Interviewer: The target is a winged helix-turn-helix transcriptional regulator from Pseudomonadota, possibly just one domain of it.

Target sequence: MQQNWCGSSESELAAYRQTVCQALRMLEGKWKIVIIFRLMEAGQPVRFSELARQIDGISQKMLIQQLKSLEQDGLLQRTVYPQVPPRVEYALSEWGWDLSDAVKALIVWEERRPPSV

Starting minibinder: SPEEEQEKIMEEYKERLEEMKKELEEEGVPEEKRKRLLSPARQFLYLVEFLRGKFEEYKKEVMEEALQ

All structures here are computed, so every effect on binding is a prediction rather than a measurement.

Is a design with P2I, A41R and L47F predicted to bind the target worse?

Designer: Yes, worse, and it has no reliable placement on the target. Binder P2 in helix 1 and L47 in helix 3 make no consistent contact in the parent, while A41, also in helix 3, rests against target I107. Arginine may be too large there, but the changes cannot be separated.

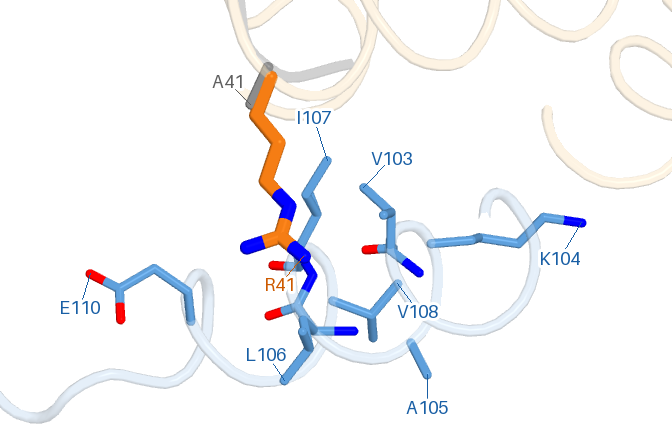
A41R overlaid on the parent's pose near target K104, I107 and V108, with the old side chain gray, the new one orange and target residues blue. Throughout, dashed lines are the polar contacts of just the one model drawn; some don't hold up in repeat predictions, and the text doesn't count them.

Interviewer: How should a design with R42Q, F44Y and L47Y rank against the parent in predicted binding?

Designer: Below it, with an uncertain pose. In the parent's helix 3, R42 forms a salt bridge with target E111, and F44 lies against target F37, M40 and E41. Glutamine removes the charge, and tyrosine brings a hydroxyl to a largely nonpolar patch. Either could matter, as could L47Y.

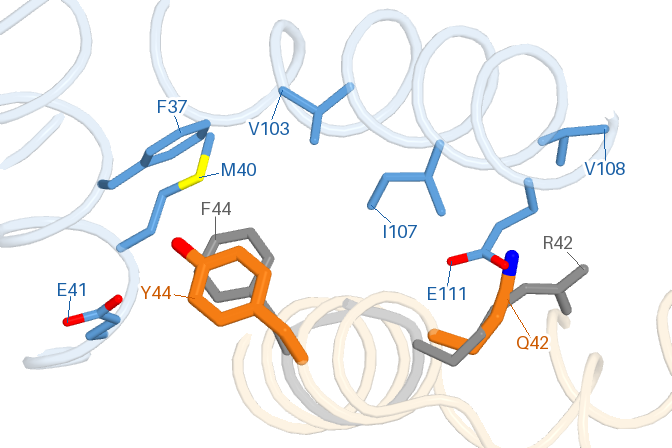
F44Y and R42Q beside target F37, M40, E41 and E111.

Interviewer: Do L51E and R52K make the binder less effective in the predictions?

Designer: No, about equally effective, so the parent stays. Binder position 51, in helix 3, keeps touching target G43 and adds a hydrogen bond to its backbone. Lysine at 52 retains arginine's contact with target W97, hydrogen bond to S100 and salt bridge with D101, but loses D98. Gain and loss may cancel, or both may be minor.

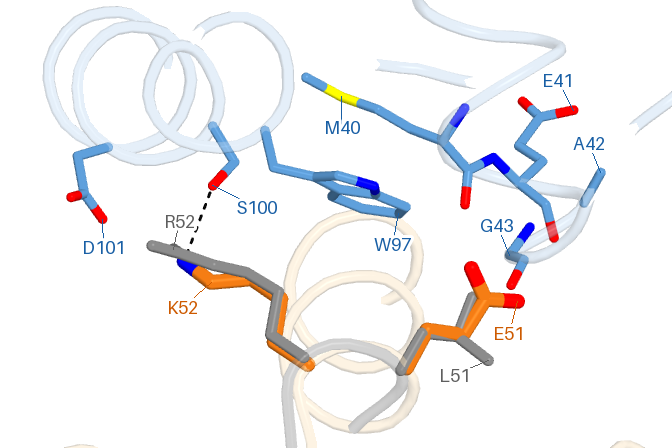
R52K and L51E near target G43, W97, S100 and D101.

Interviewer: Would R42Q alone make predicted binding worse or better?

Designer: Worse, and the pose becomes doubtful. Glutamine can form hydrogen bonds but cannot replace the salt bridge to target E111. This change is enough to hurt without either tyrosine.

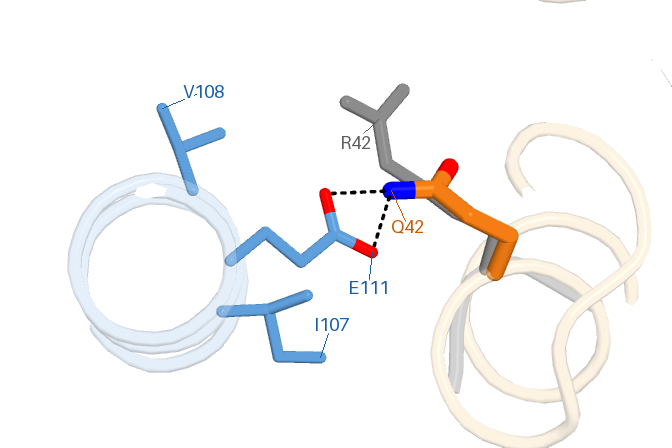
R42Q near target I107, V108 and E111.

Interviewer: How does L47K affect the computed favourability of binding?

Designer: It is essentially unaffected, and the change is not kept. The lysine forms a salt bridge with target E41, where leucine had no regular partner. However, binder A41 loses target I107, F44 loses target M40, and the hydrogen bond to target S100 passes from R52 to E49. Those shifts may offset the new charge pair.

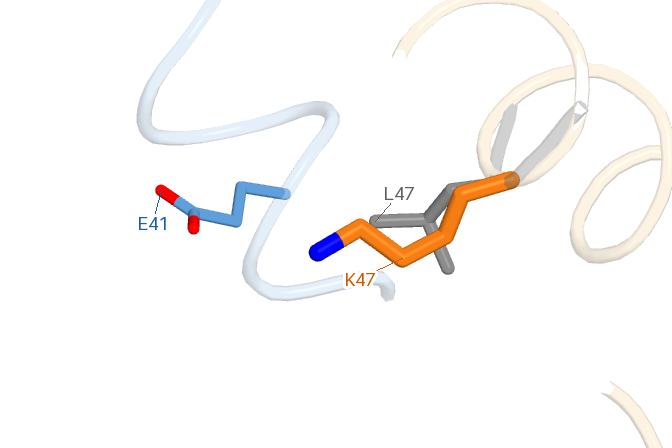
L47K beside target E41.

Interviewer: Is the R42L design expected to bind worse?

Designer: Yes, worse, with no dependable pose. Leucine might seem to suit nearby target I107 and V108, but it cannot pair with E111. With both polar and nonpolar neutral replacements faring poorly, arginine's charge and reach probably matter here.

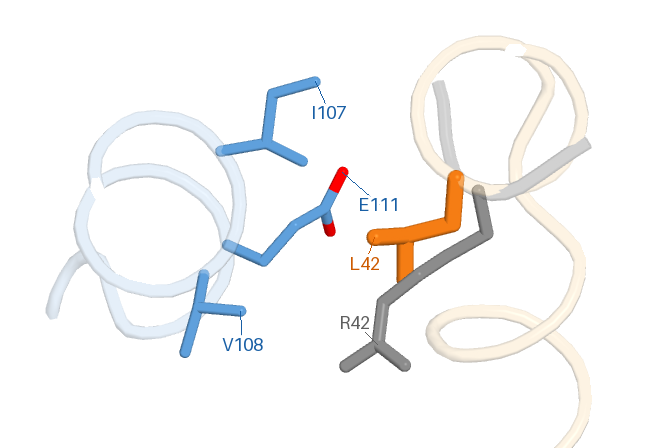
R42L near target I107, V108 and E111.

Interviewer: Where should F44V rank in modelled binding?

Designer: Below the parent, and its placement is unresolved. Valine is still hydrophobic, but probably too short to cover target F37, M40 and E41 as the phenyl ring does. It is also less comfortable in a helix.

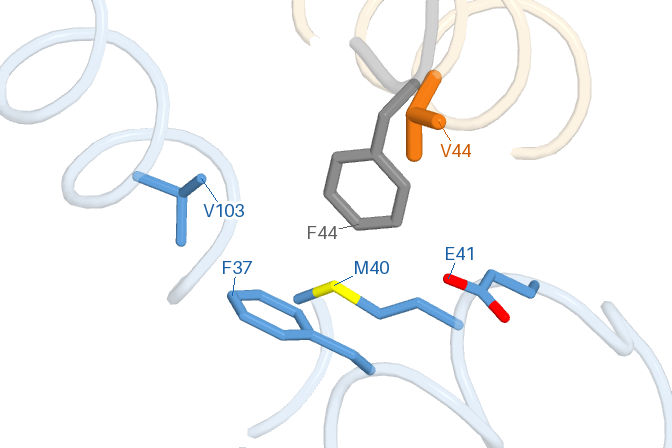
F44V facing target F37, M40, E41 and V103.

Interviewer: Are A41Q and Y58I predicted to make the binder less effective?

Designer: Yes, far less effective, and no trustworthy pose emerges. Glutamine adds polar bulk where binder A41 meets target I107. In binder helix 4, isoleucine removes the ring of Y58 that lies against target K104. Both could disturb the fit along that target helix, but their shares are unknown.

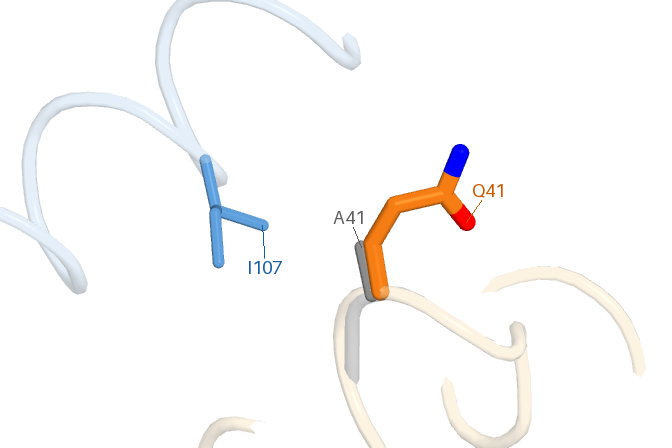
A41Q overlaid on the parent's pose beside target I107.

Interviewer: Would R52H be expected to weaken or strengthen binding?

Designer: Weaken it, leaving the pose uncertain. Binder R52 extends across target W97 and engages D98, S100 and D101. Histidine is shorter and mostly neutral. Since the design with lysine here held level, a long, positive side chain seems to be what this acidic patch favors.

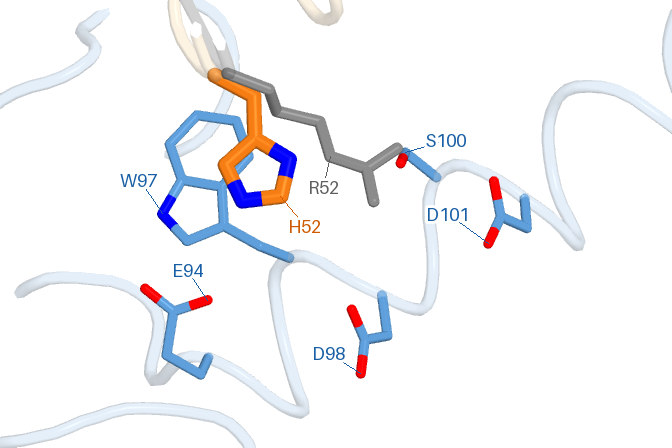
R52H near target W97, D98, S100 and D101.

Interviewer: What happens to the predicted favourability of binding with S39L?

Designer: It drops sharply, and the complex has no convincing arrangement. Binder S39, in the loop before helix 3, only grazes target E111, so its contacts do not explain the drop. Serines in such places often cap the start of a helix, which leucine cannot do, but that is an inference.

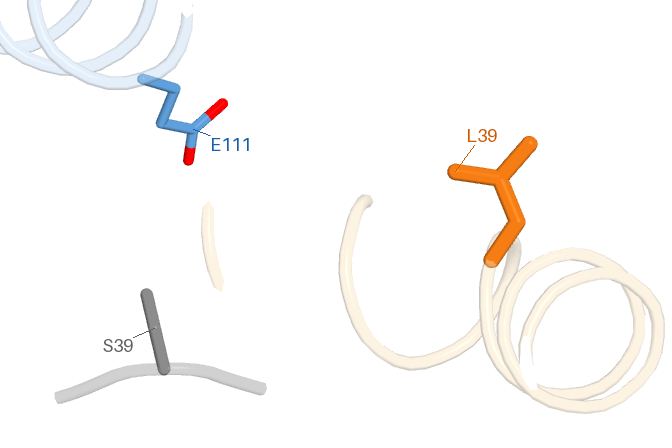
S39L overlaid on the parent's pose near target E111.

Interviewer: Is a design with L45D and Y58W predicted to bind worse?

Designer: Yes, far worse, with no credible pose. Binder L45, in helix 3, nestles against target I107 and K104. Aspartate puts a short, charged group into that packing, which is probably costly even with a lysine nearby. Tryptophan also enlarges the ring that meets K104, so neither change takes the blame alone.

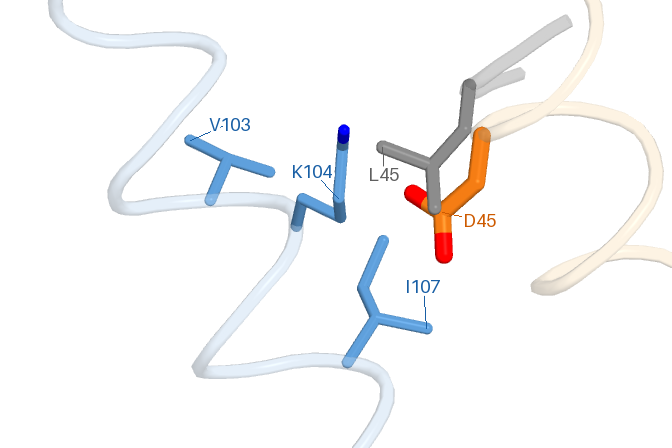
L45D overlaid on the parent's pose near target V103, K104 and I107.

Interviewer: How should R36Q rank against the parent in computed binding?

Designer: Below it, and the pose is again unreliable. Binder R36, in helix 2, lies against target E111 and forms a salt bridge with it. R42 apparently cannot make up for its loss, perhaps partly because binder E65 brings a repelling negative charge close to E111.

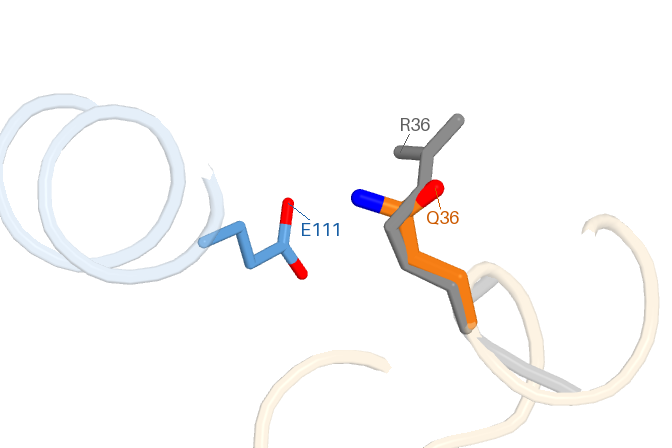
R36Q beside target E111.

Interviewer: Do E5K and L47R make the binder less effective, as modelled?

Designer: No, more effective, and this design becomes the parent. Binder R47 donates a hydrogen bond to the backbone of target E41, an interaction leucine cannot offer. Position 5, in helix 1, has no persistent contact before or after. Lysine at 47 brought no gain, so arginine's broader hydrogen-bonding tip may matter, though the charge reversal at 5 could also contribute.

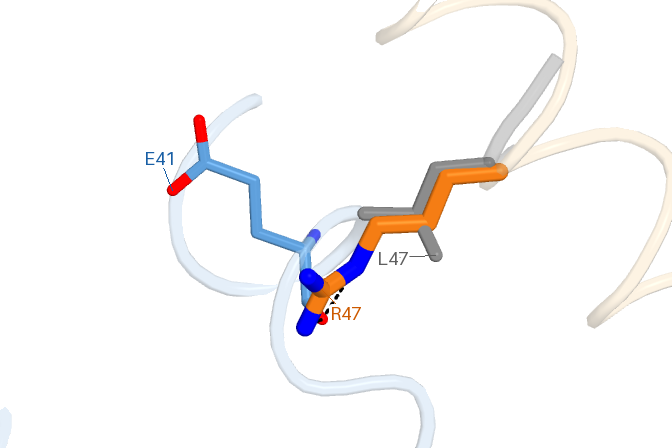
L47R beside target E41.

Interviewer: Would L51M with Y58L make predicted binding worse or better?

Designer: Worse. Methionine keeps the contact with target G43 and reaches W97 too, but leucine at binder position 58 only brushes target K104. Losing the tyrosine's flat face may outweigh the added contact, although neither change appears alone.

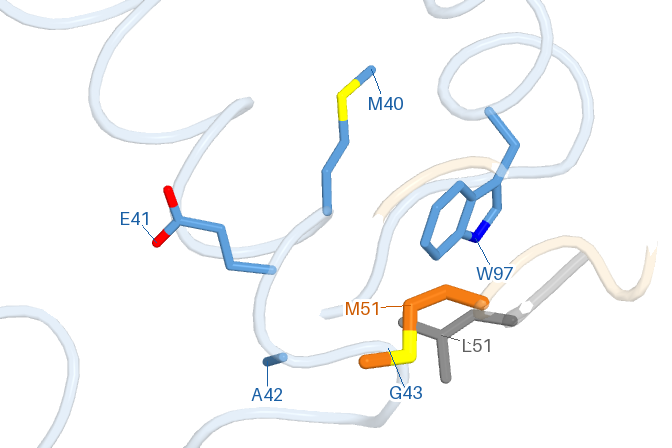
L51M near target M40, G43 and W97.

Interviewer: How does L51N affect the computed favourability of binding?

Designer: It goes up, and this is the new parent. Where leucine simply touched target G43, asparagine also meets W97 and hydrogen-bonds to the backbone of M40 and E41. Binder V48 loses target W97 and R52 loses its salt bridge with D98, yet the design still gains. A compact amide seems well suited to the backbone groups left available where this target helix ends.

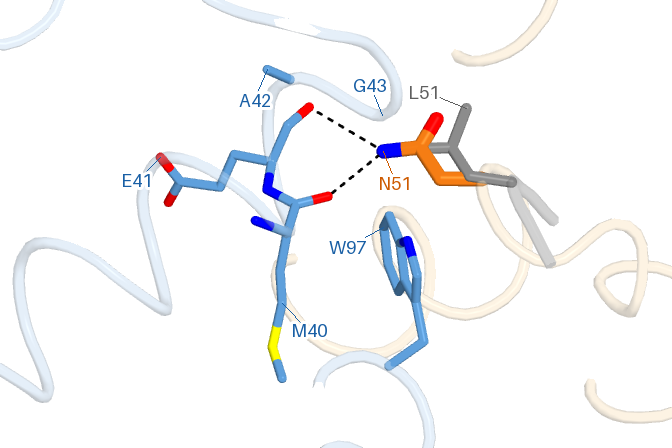
L51N near target M40, E41, G43 and W97.

Interviewer: Is a design with Q6L, A41Q and R42Q expected to bind worse?

Designer: Yes, far worse. Binder position 6, in helix 1, trades a hydrogen bond with target Q44 for simple contact. Glutamine at 41 still touches target I107, while glutamine at 42 loses the salt bridge and scarcely reaches E111. R42Q hurt by itself in the earlier parent, so it is a likely contributor, and the others may add to the loss.

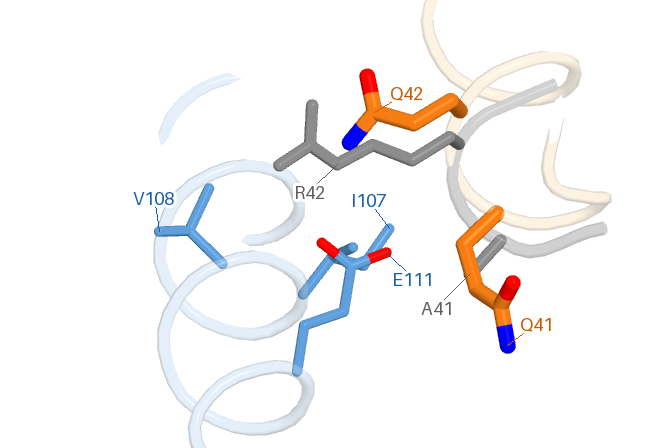
R42Q and A41Q near target I107, V108 and E111.

Interviewer: Where should a design with P2S, A41S and F50I rank in predicted binding?

Designer: Above the parent, so all three are kept. Binder S2 makes a backbone hydrogen bond with target Q44, where proline had no lasting contact. S41 stays small and still meets target I107. Position 50, in helix 3, has no regular target partner as either residue.

Elsewhere, binder I9 gains contact with target G43, and Y13 hydrogen-bonds to the backbone of target E41. R47 exchanges its packing and backbone bond with E41 for a salt bridge. Helix 1 seems to settle more closely against the target, but no single change can claim the credit.

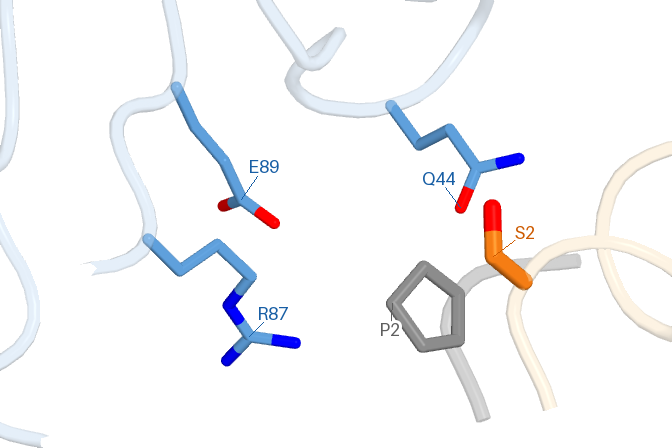
P2S near target Q44, R87 and E89.

Interviewer: Which design is best overall?

Designer: That one, carrying P2S, E5K, A41S, L47R, F50I and L51N. It is predicted to bind far better than the starting design, and its modelled interface is confident.

Final sequence: SSEEKQEKIMEEYKERLEEMKKELEEEGVPEEKRKRLLSPSRQFLYRVEINRGKFEEYKKEVMEEALQ

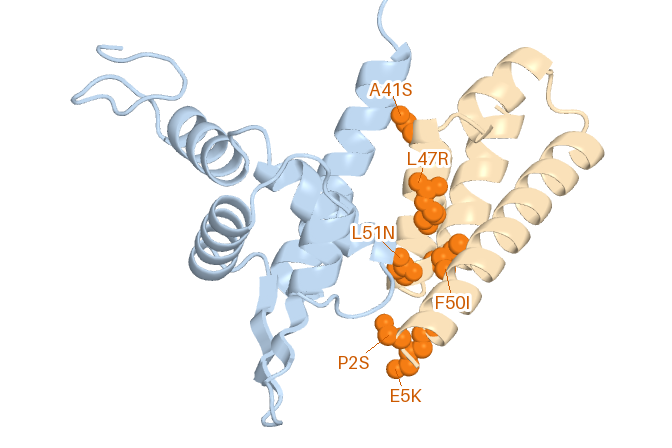
The whole final complex, with the target pale blue, the binder pale orange and side chains that differ from the start as orange spheres.

Interviewer: What does this target want from a binder?

Designer: The predictions favor a nonpolar center on binder helix 3, bordered by charged and hydrogen-bonding side chains. The center has a large ring at 44 against target F37 and M40, with L45 against target K104 and I107, and V48 against M40. Around it, they favor arginines at binder 36 and 42 for target E111, a long positive side chain at 52 for target W97 and D101, and asparagine at 51 for the backbone of target M40 and E41.

Some preferences are less certain because they come from combined changes. These are arginine at binder 47 for target E41, a small residue at 41 beside target I107, tyrosine at 58 against target K104, and helix 1 lying along target G43 and Q44.

The predictions argue against neutralizing binder R36 or R42, shrinking F44, putting histidine at 52 or replacing the loop's S39 with leucine. More tentatively, they also discourage bulk at binder 41 and a charge at 45.